Biochemist: Which surface does this minibinder cover on its target, an archaeal LEA type 2 family protein?

The target: MITGFSILNVEGKIDSSDALARQRFPRLNINIDKVSTAGAKLDVEYTFEADYHDGETKDSKRIGHIKLNGVVEVTESKDETTKVLEKWNKDHVLPINLAEEIINGLNFRCSATGTLVAYSLGLIPPLVISTTKIQEGPQNK

The starting binder: QRYEFRSSRAFHELFMDYPDADYDEAAALLEEILDDDDDDLSDSEYEQIMEFFKANYELLKLAFARFRQRQ

Predicted complex (target, then binder):
């Protein structure tokens, strides 16, 4: 059960102010950096990033960047905490149900804070607010 | 573990195409935009999106207005 979301670091940067008018929609990602335990509590460290470019190709120039770091607190039984940590240590992944809860919560929270940073810098708000399927296959859209 | 996402276009379409809509008009338009995409959004997912929109409406409006001003 998720018992807390924290944003601990907020970064925003413009790399090219004269290219802002050509900015495209950002590329968005969340990385789960580390999972640790303290008894029945899991700390899930994350990084949210939005990368802005002046085109859609891989050769396009980066114009700006938003980066948020923080922690998601998860409270579980000691047995469940052990299972989650064992899976993380073995496969470097979270159980799918837990990962979906964490990512959906982070998407809304990081979208809100990211929009505040984007407003400050003149960037397109970095919004992930439709429920995104976390599976690693192609989407039918 | 890394998760990649496409940036949502629904709010961009809303605030760029209908910049003068008041909150009630904007909310109705957002629902129409979300329905047009053939997304399999559950009622719970719709509620979460609309709650996010309500909580962040003024910030979103300002952020897209600033972006629009730079064109």
């Amino acid at each position: 059960m998720i018992t807390g979301f924290s944003i601990l670091n907020v970064e925003g940067k413009i790399d090219s102010s004269d290219a802002l008018a050509r900015q495209r929609f950002p590329r968005l990602n969340i990385n789960i950096d580390k999972v640790s335990t303290a008894g029945a509590k899991l700390d899930v460290e994350y990084t949210f990033e939005a990368d802005y470019h002046d085109g859609e190709t891989k050769d396009s120039k980066r114009i700006g960047h938003i980066k948020l770091n923080g922690v998601v607190e998860v409270t579980e039984s000691k047995d469940e905490t052990t299972k989650v940590l064992e899976k993380w240590n073995k496969d470097h992944v979270l159980p799918i149900n837990l990962a979906e809860e964490i990512i959906n919560g982070l998407n809304f929270r990081c979208s809100a804070t990211g929009t505040l940073v984007a407003y400050s810098l003149g960037l397109i708000p970095p919004l992930v607010i439709s429920t995104t399927k976390i599976q690693e296959g192609p989407q039918n859209k | 573990q890394r998760y990649e996402f496409r940036s949502s276009r629904a709010f961009h379409e809303l605030f760029m195409d209908y910049p003068d809509a008041d909150y009630d008009e904007a909310a109705a338009l957002l629902e129409e935009i979300l329905d047009d995409d053939d997304d399999d959004l559950s009622d719970s997912e719709y509620e979460q999106i609309m709650e996010f929109f309500k909580a962040n409406y003024e910030l979103l409006k300002l952020a897209f207005a600033r972006f629009r001003q730079r064109q």

Structural biologist: The binder's first strand pairs with the target's strand at Leu28 to Ile32. Its third helix lies along the target's helix from Phe108 to Tyr119 and the loop carrying Leu127 and Ile129. All structures and outcomes here come from prediction, so real binding may differ. Swaps are in the binder, and the residues they contact are the target's.

Biochemist: Take tyrosine in place of Phe52, which contacts Phe108, Ser111, Ala112, Leu127 and Ile129, and alanine in place of Leu62, beside Tyr119. Does predicted binding drop?

Structural biologist: Yes, steeply. Tyr52 hydrogen-bonds to the backbone of Ser111 and Ala112 but loses Ile129, while Ala62 still meets Tyr119. A hydroxyl may suit this greasy site poorly, though the shorter alanine could also matter.

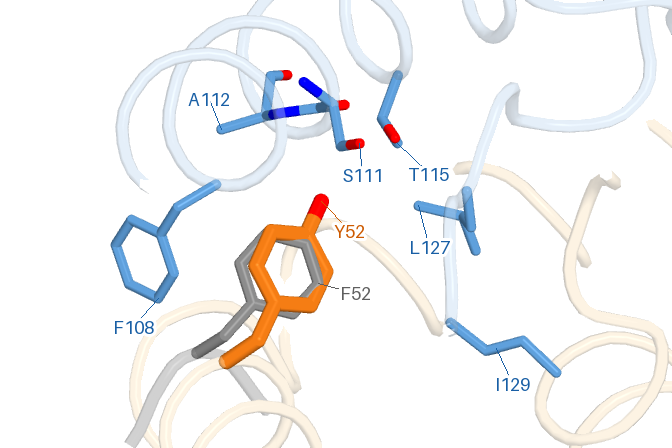
Tyrosine (orange) in place of Phe52 (gray), with the target's Phe108, Ala112 and Leu127 (blue). Here and below, any dashes link polar atoms that lie close in one sampled model; some don't hold up in repeat predictions, and the text doesn't count them.

Biochemist: Next come glutamine in place of Asp39, which has no lasting contact, and leucine in place of Ile49, against Phe108 and Ile129. Would this candidate bind better or worse than the reference, our best so far?

Structural biologist: Worse, by prediction. Gln39 only grazes Ser130, and Leu49 loses Phe108, perhaps because its branching fits less well.

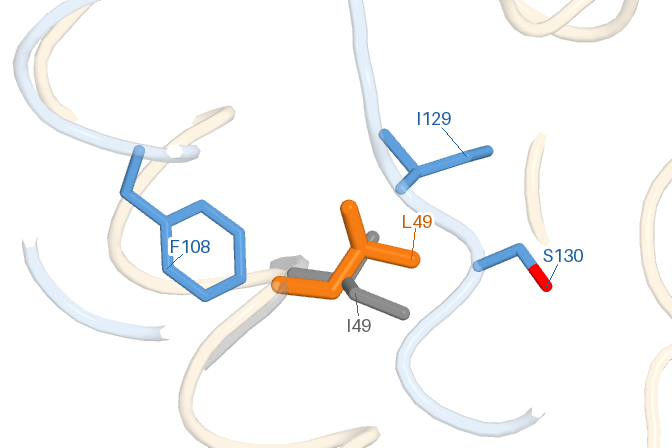
Leucine in place of Ile49, with the target's Phe108 and Ile129.

Biochemist: Try methionine in place of Gln1, which touches Trp88 and Val93 and hydrogen-bonds to Leu94's backbone, and tryptophan in place of Phe5, amid Leu28, Ile30, Ile103, Val128 and Thr132. Is the association less stable?

Structural biologist: Yes, in the model. Met1 trades that bond for wider packing, and Trp5 adds Asn29 and Asn107. The contacts don't explain the decline.

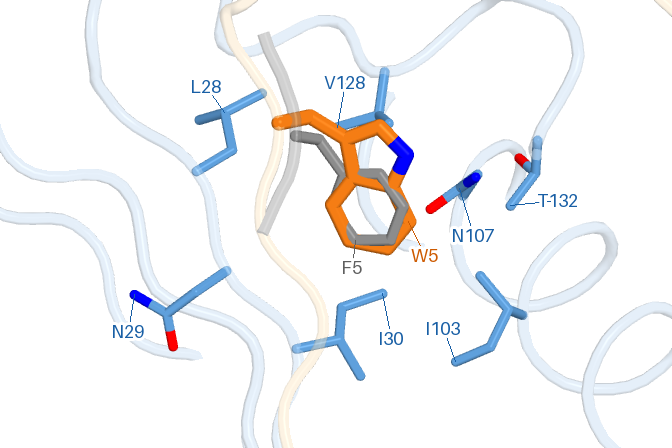
Tryptophan in place of Phe5, with the target's Leu28, Ile103 and Asn107.

Biochemist: Tell me whether affinity improves with tryptophan in place of Leu59, on Thr115 and Leu116, and glutamine in place of Leu60, on Leu127.

Structural biologist: No, predicted affinity drops sharply. Trp59 finds no new partners, and Gln60 hydrogen-bonds to Thr115. Extra bulk, or an amide against nonpolar Leu127, may be responsible.

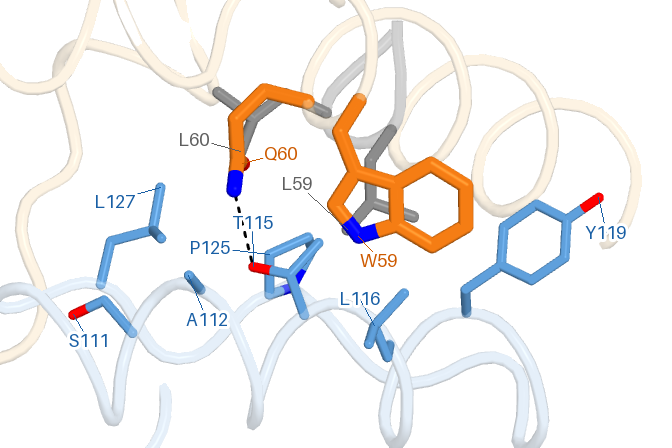
Tryptophan in place of Leu59 and glutamine in place of Leu60, with the target's Thr115, Leu116 and Leu127.

Biochemist: Could glutamine in place of both Glu45, hydrogen-bonded to Thr131, and Ala63, against Tyr119, cost some grip?

Structural biologist: Yes, the modelled grip loosens greatly. Gln45 loses that bond. Gln63 reaches Pro125 and Leu123's backbone, but the binder's Leu60 leaves Leu127, suggesting that the longer side chain displaces the helix.

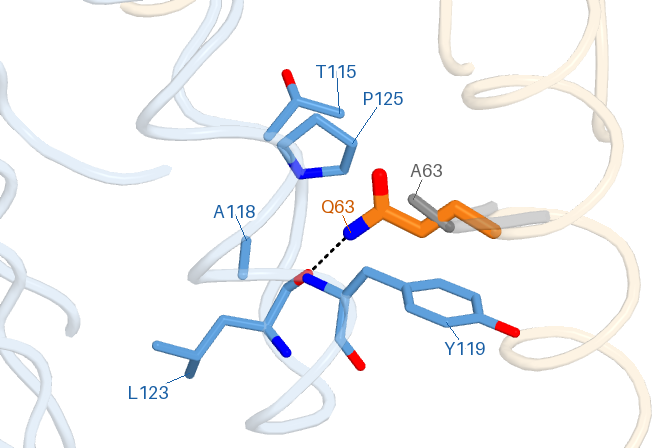
Glutamine in place of Ala63, with the target's Tyr119, Leu123 and Pro125.

Biochemist: Judge valine in place of Phe5, in its cluster around Ile103, with tyrosine in place of Leu60, on Leu127. Does binding drop?

Structural biologist: Yes, the predicted fall is large. Val5 misses Ile103 and Thr132, probably underfilling the site. Tyr60 adds Thr115, but may crowd the helix.

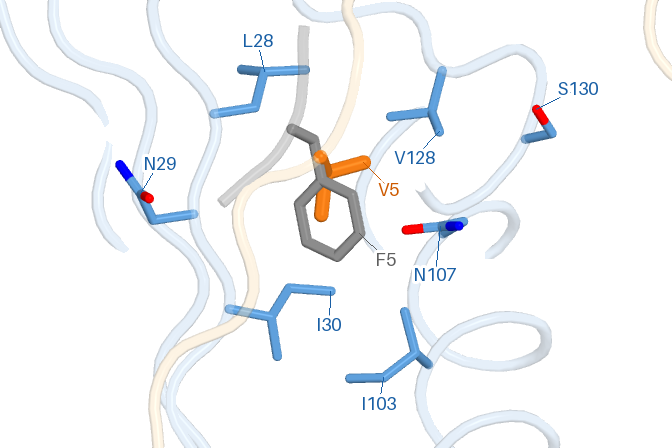
Valine in place of Phe5, with the target's Leu28, Ile30 and Ile103.

Biochemist: Would serine in place of Gln48, on Phe108, and isoleucine in place of Ala63, on Tyr119, bind better or worse?

Structural biologist: Far worse than the reference, the model says. Ser48 hardly reaches Phe108, and Ile63 adds Thr115. Both larger residues at 63 accompany heavy losses, so space may be tight, though neither comes alone.

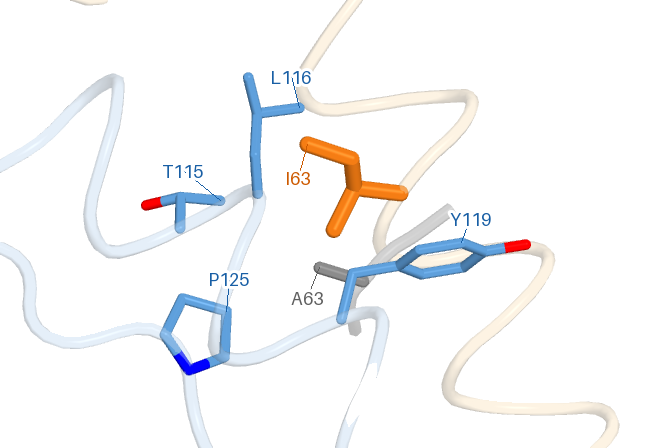
Isoleucine in place of Ala63, with the target's Thr115 and Tyr119.

Biochemist: Consider phenylalanine in place of Tyr3, against Ile103 and Ile134, and asparagine in place of Arg70, against Gly122. Does the association become less stable?

Structural biologist: No, it is predicted to become more stable, and this candidate is now the reference. Phe3 keeps both isoleucines and the backbone pairing with Ile30, while Asn70 only brushes the target. Shedding a hydroxyl among hydrocarbons plausibly helps, but either swap could deserve the credit.

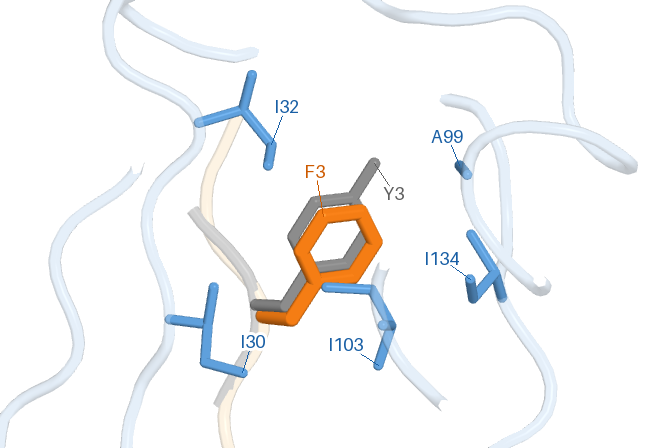
Phenylalanine in place of Tyr3, with the target's Ile30, Ile103 and Ile134.

Biochemist: Does affinity improve with alanine in place of Leu60, on Leu127, and histidine in place of Phe67, on Gln23 and Ile124?

Structural biologist: No, computed affinity plunges despite new hydrogen bonds elsewhere. His67 keeps both partners, but Ala60 loses Leu127. With glutamine, tyrosine and alanine all in much poorer candidates, leucine's shape and greasiness probably matter at 60.

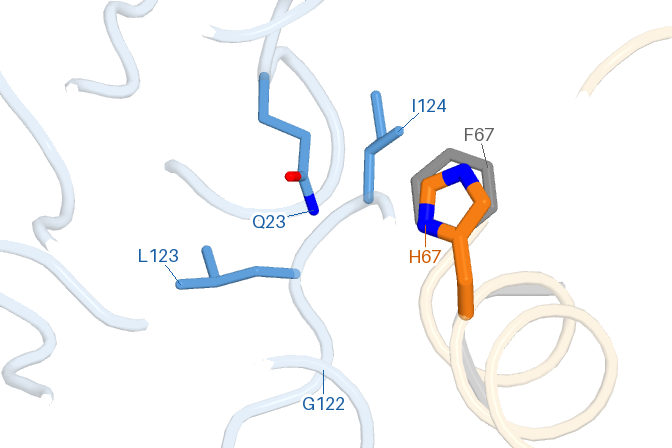
Histidine in place of Phe67, with the target's Gln23 and Ile124.

Biochemist: Gln1 now touches Ile32 and Val93 and bonds to Leu94's backbone; Asn70 skims Leu20, Ala21 and Gly122. Could threonine in place of Gln1 and glutamate in place of Asn70 cost grip?

Structural biologist: No, the predicted grip stays about as before, and so does the reference. Thr1 loses the packing but bonds to His92's backbone, perhaps compensating. Glu70 remains peripheral.

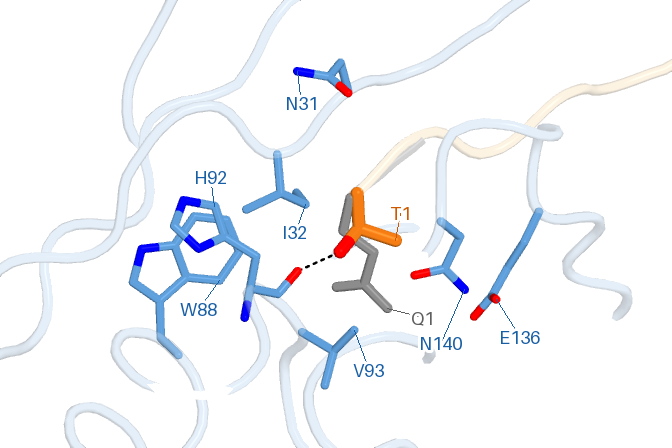
Threonine in place of Gln1, with the target's Ile32, His92 and Val93.

Biochemist: Judge asparagine in place of Phe5, still among Leu28, Ile30 and Ile103, with tyrosine in place of Arg6, which grazes Leu28 and Leu127. Does binding drop?

Structural biologist: Yes, in the prediction. Asn5 hydrogen-bonds to Thr132 but rests only against Val128, and Tyr6 gains nothing. One polar bond probably cannot replace the ring's packing.

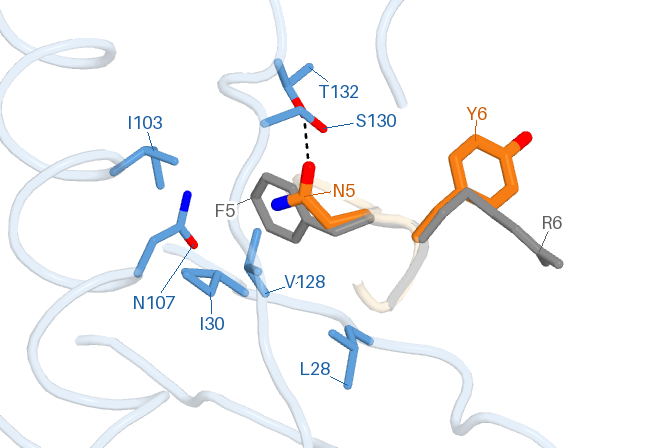
Asparagine in place of Phe5 and tyrosine in place of Arg6, with the target's Leu28, Val128 and Thr132.

Biochemist: Would binding be better or worse with histidine in place of Arg2, hydrogen-bonded to Asn29, and valine in place of Asn56, just touching Ala112?

Structural biologist: The model expects worse. His2 still touches Asn29 without the bond, and Val56 remains marginal. The lost bond might matter, or valine's poor fit to helical geometry.

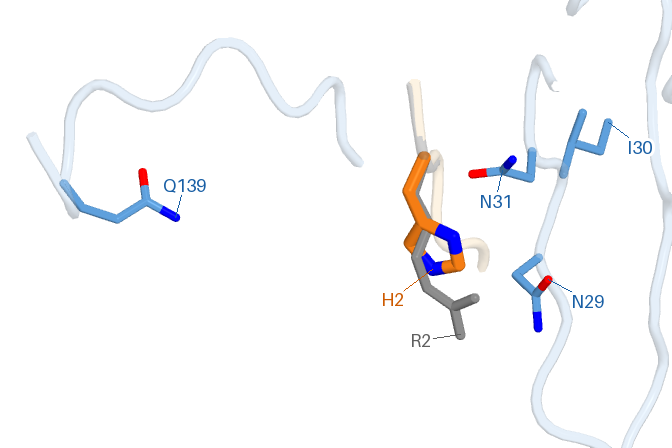
Histidine in place of Arg2, with the target's Asn29.

Biochemist: Now take isoleucine in place of His12, on Phe25, and leucine in place of Arg66, which touches Gly122 and bonds to the backbone of Tyr119 and Ser120. Is the association less stable?

Structural biologist: Yes, the modelled complex is much less stable. Ile12 keeps Phe25, but Leu66 retains only packing with Tyr119. Arginine likely caps the target helix's free carbonyls, which leucine cannot do.

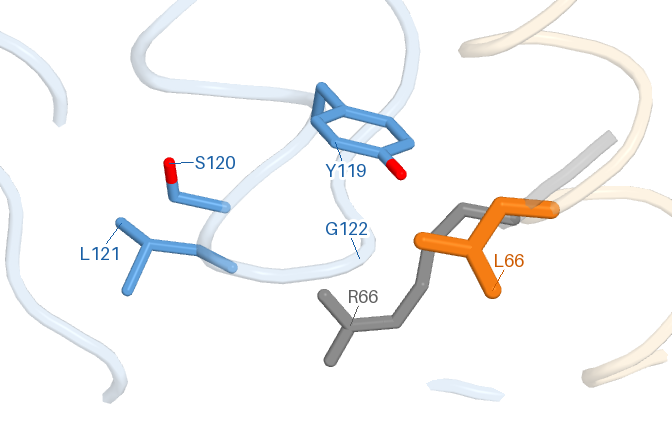
Leucine in place of Arg66, with the target's Tyr119, Ser120 and Gly122.

Biochemist: Tell me whether affinity improves with methionine in place of Gln1, by Ile32, Val93 and Leu94, and valine in place of Phe67, on Gln23 and Ile124.

Structural biologist: Yes, predicted affinity improves, making this the new reference. Met1 lies against Ile32, Trp88, Val93 and Leu94, a nonpolar patch that should suit it. Val67 keeps only Ile124, and the binder's Asn70 settles against Leu20. The credit can't be divided, but Met1's earlier companion, Trp5, now looks the likelier cause of that decline.

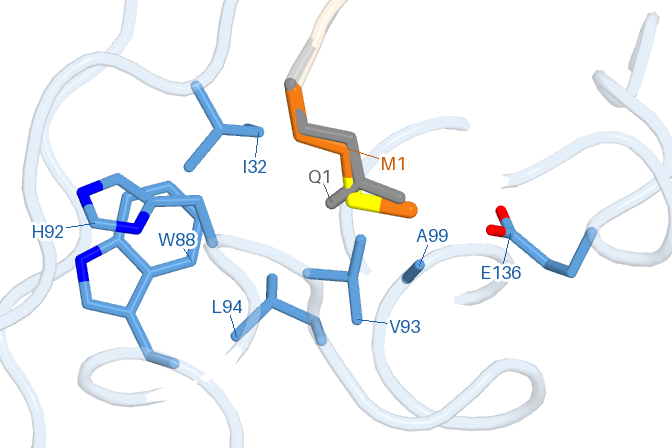
Methionine in place of Gln1, with the target's Ile32, Trp88, Val93 and Leu94.

Biochemist: Could grip suffer from tyrosine in place of Ser7, by Phe25, Pro26 and Leu28, and asparagine in place of Ser8, on Leu127 and Ile129?

Structural biologist: No, the computed grip is about unchanged, so the reference stands. Tyr7 adds Ile124, Pro126, Leu127 and a bond to Pro125's backbone. Asn8 keeps the backbone bond to Leu127 but loses its packing, so the effects may cancel.

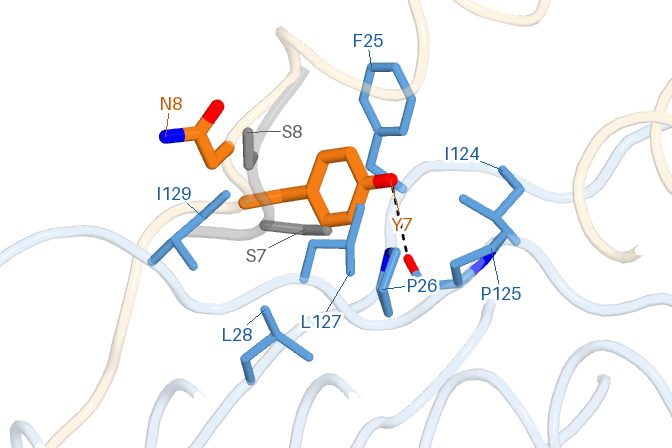
Tyrosine in place of Ser7 and asparagine in place of Ser8, with the target's Phe25, Pro125 and Leu127.

Biochemist: Judge glycine in place of Arg2, on Asn29, with lysine in place of Leu59, on Thr115, Leu116 and Tyr119. Does binding drop?

Structural biologist: No, predicted binding holds steady, and the reference is kept. Gly2 loses Asn29, suggesting that contact matters little. Lys59 retains Thr115 and Leu116, probably through its hydrocarbon stem.

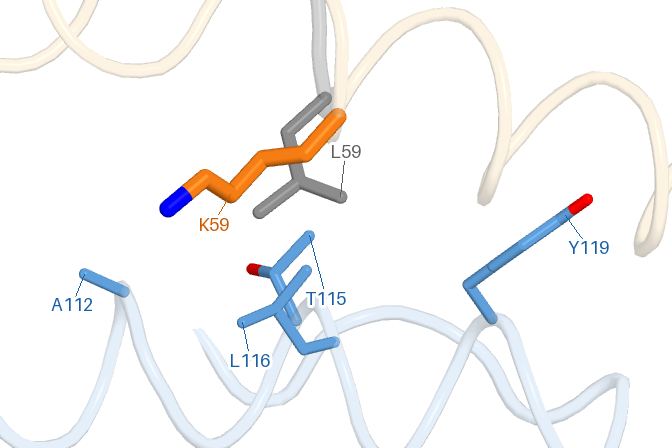
Lysine in place of Leu59, with the target's Thr115, Leu116 and Tyr119.

Biochemist: Which design is best overall?

Structural biologist: The one carrying Met1, Phe3, Val67 and Asn70. It is predicted to bind far better than the start, with a confidently modelled interface.

Its sequence: MRFEFRSSRAFHELFMDYPDADYDEAAALLEEILDDDDDDLSDSEYEQIMEFFKANYELLKLAFARVRQNQ

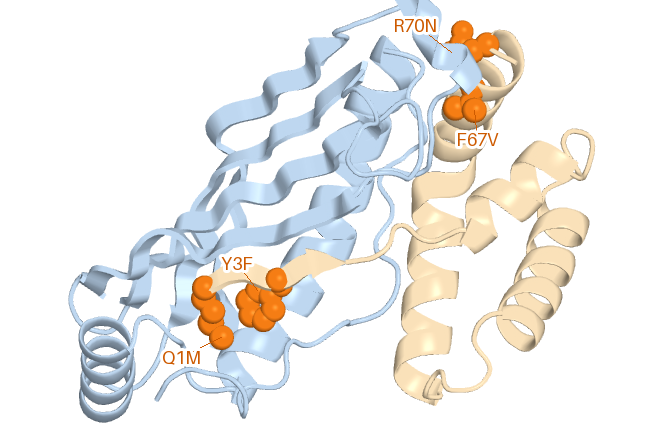
The final complex, with the target pale blue, the binder pale orange and the changed side chains as orange spheres.

Biochemist: What does this target want from a binder?

Structural biologist: Every swap comes paired, so preferences are inferred. The predictions favor a strand bonded to the target's Leu28, Ile30 and Ile32, with nonpolar side chains at binder positions 1, 3 and 5: methionine, then two phenylalanines. On the binder's helix, they favor Ile49, Phe52 and Leu60 over the target's Phe108, Leu127 and Ile129 patch, a small Ala63, and Arg66 bonding to the end of the target's helix. Valine suffices at binder position 67, and positions 2, 7, 8, 59 and 70 tolerate some change. The predictions argue against resizing the binder's Phe5 or Leu60, enlarging Ala63, removing Arg66, or putting polar groups into the greasy core, even when they gain a hydrogen bond.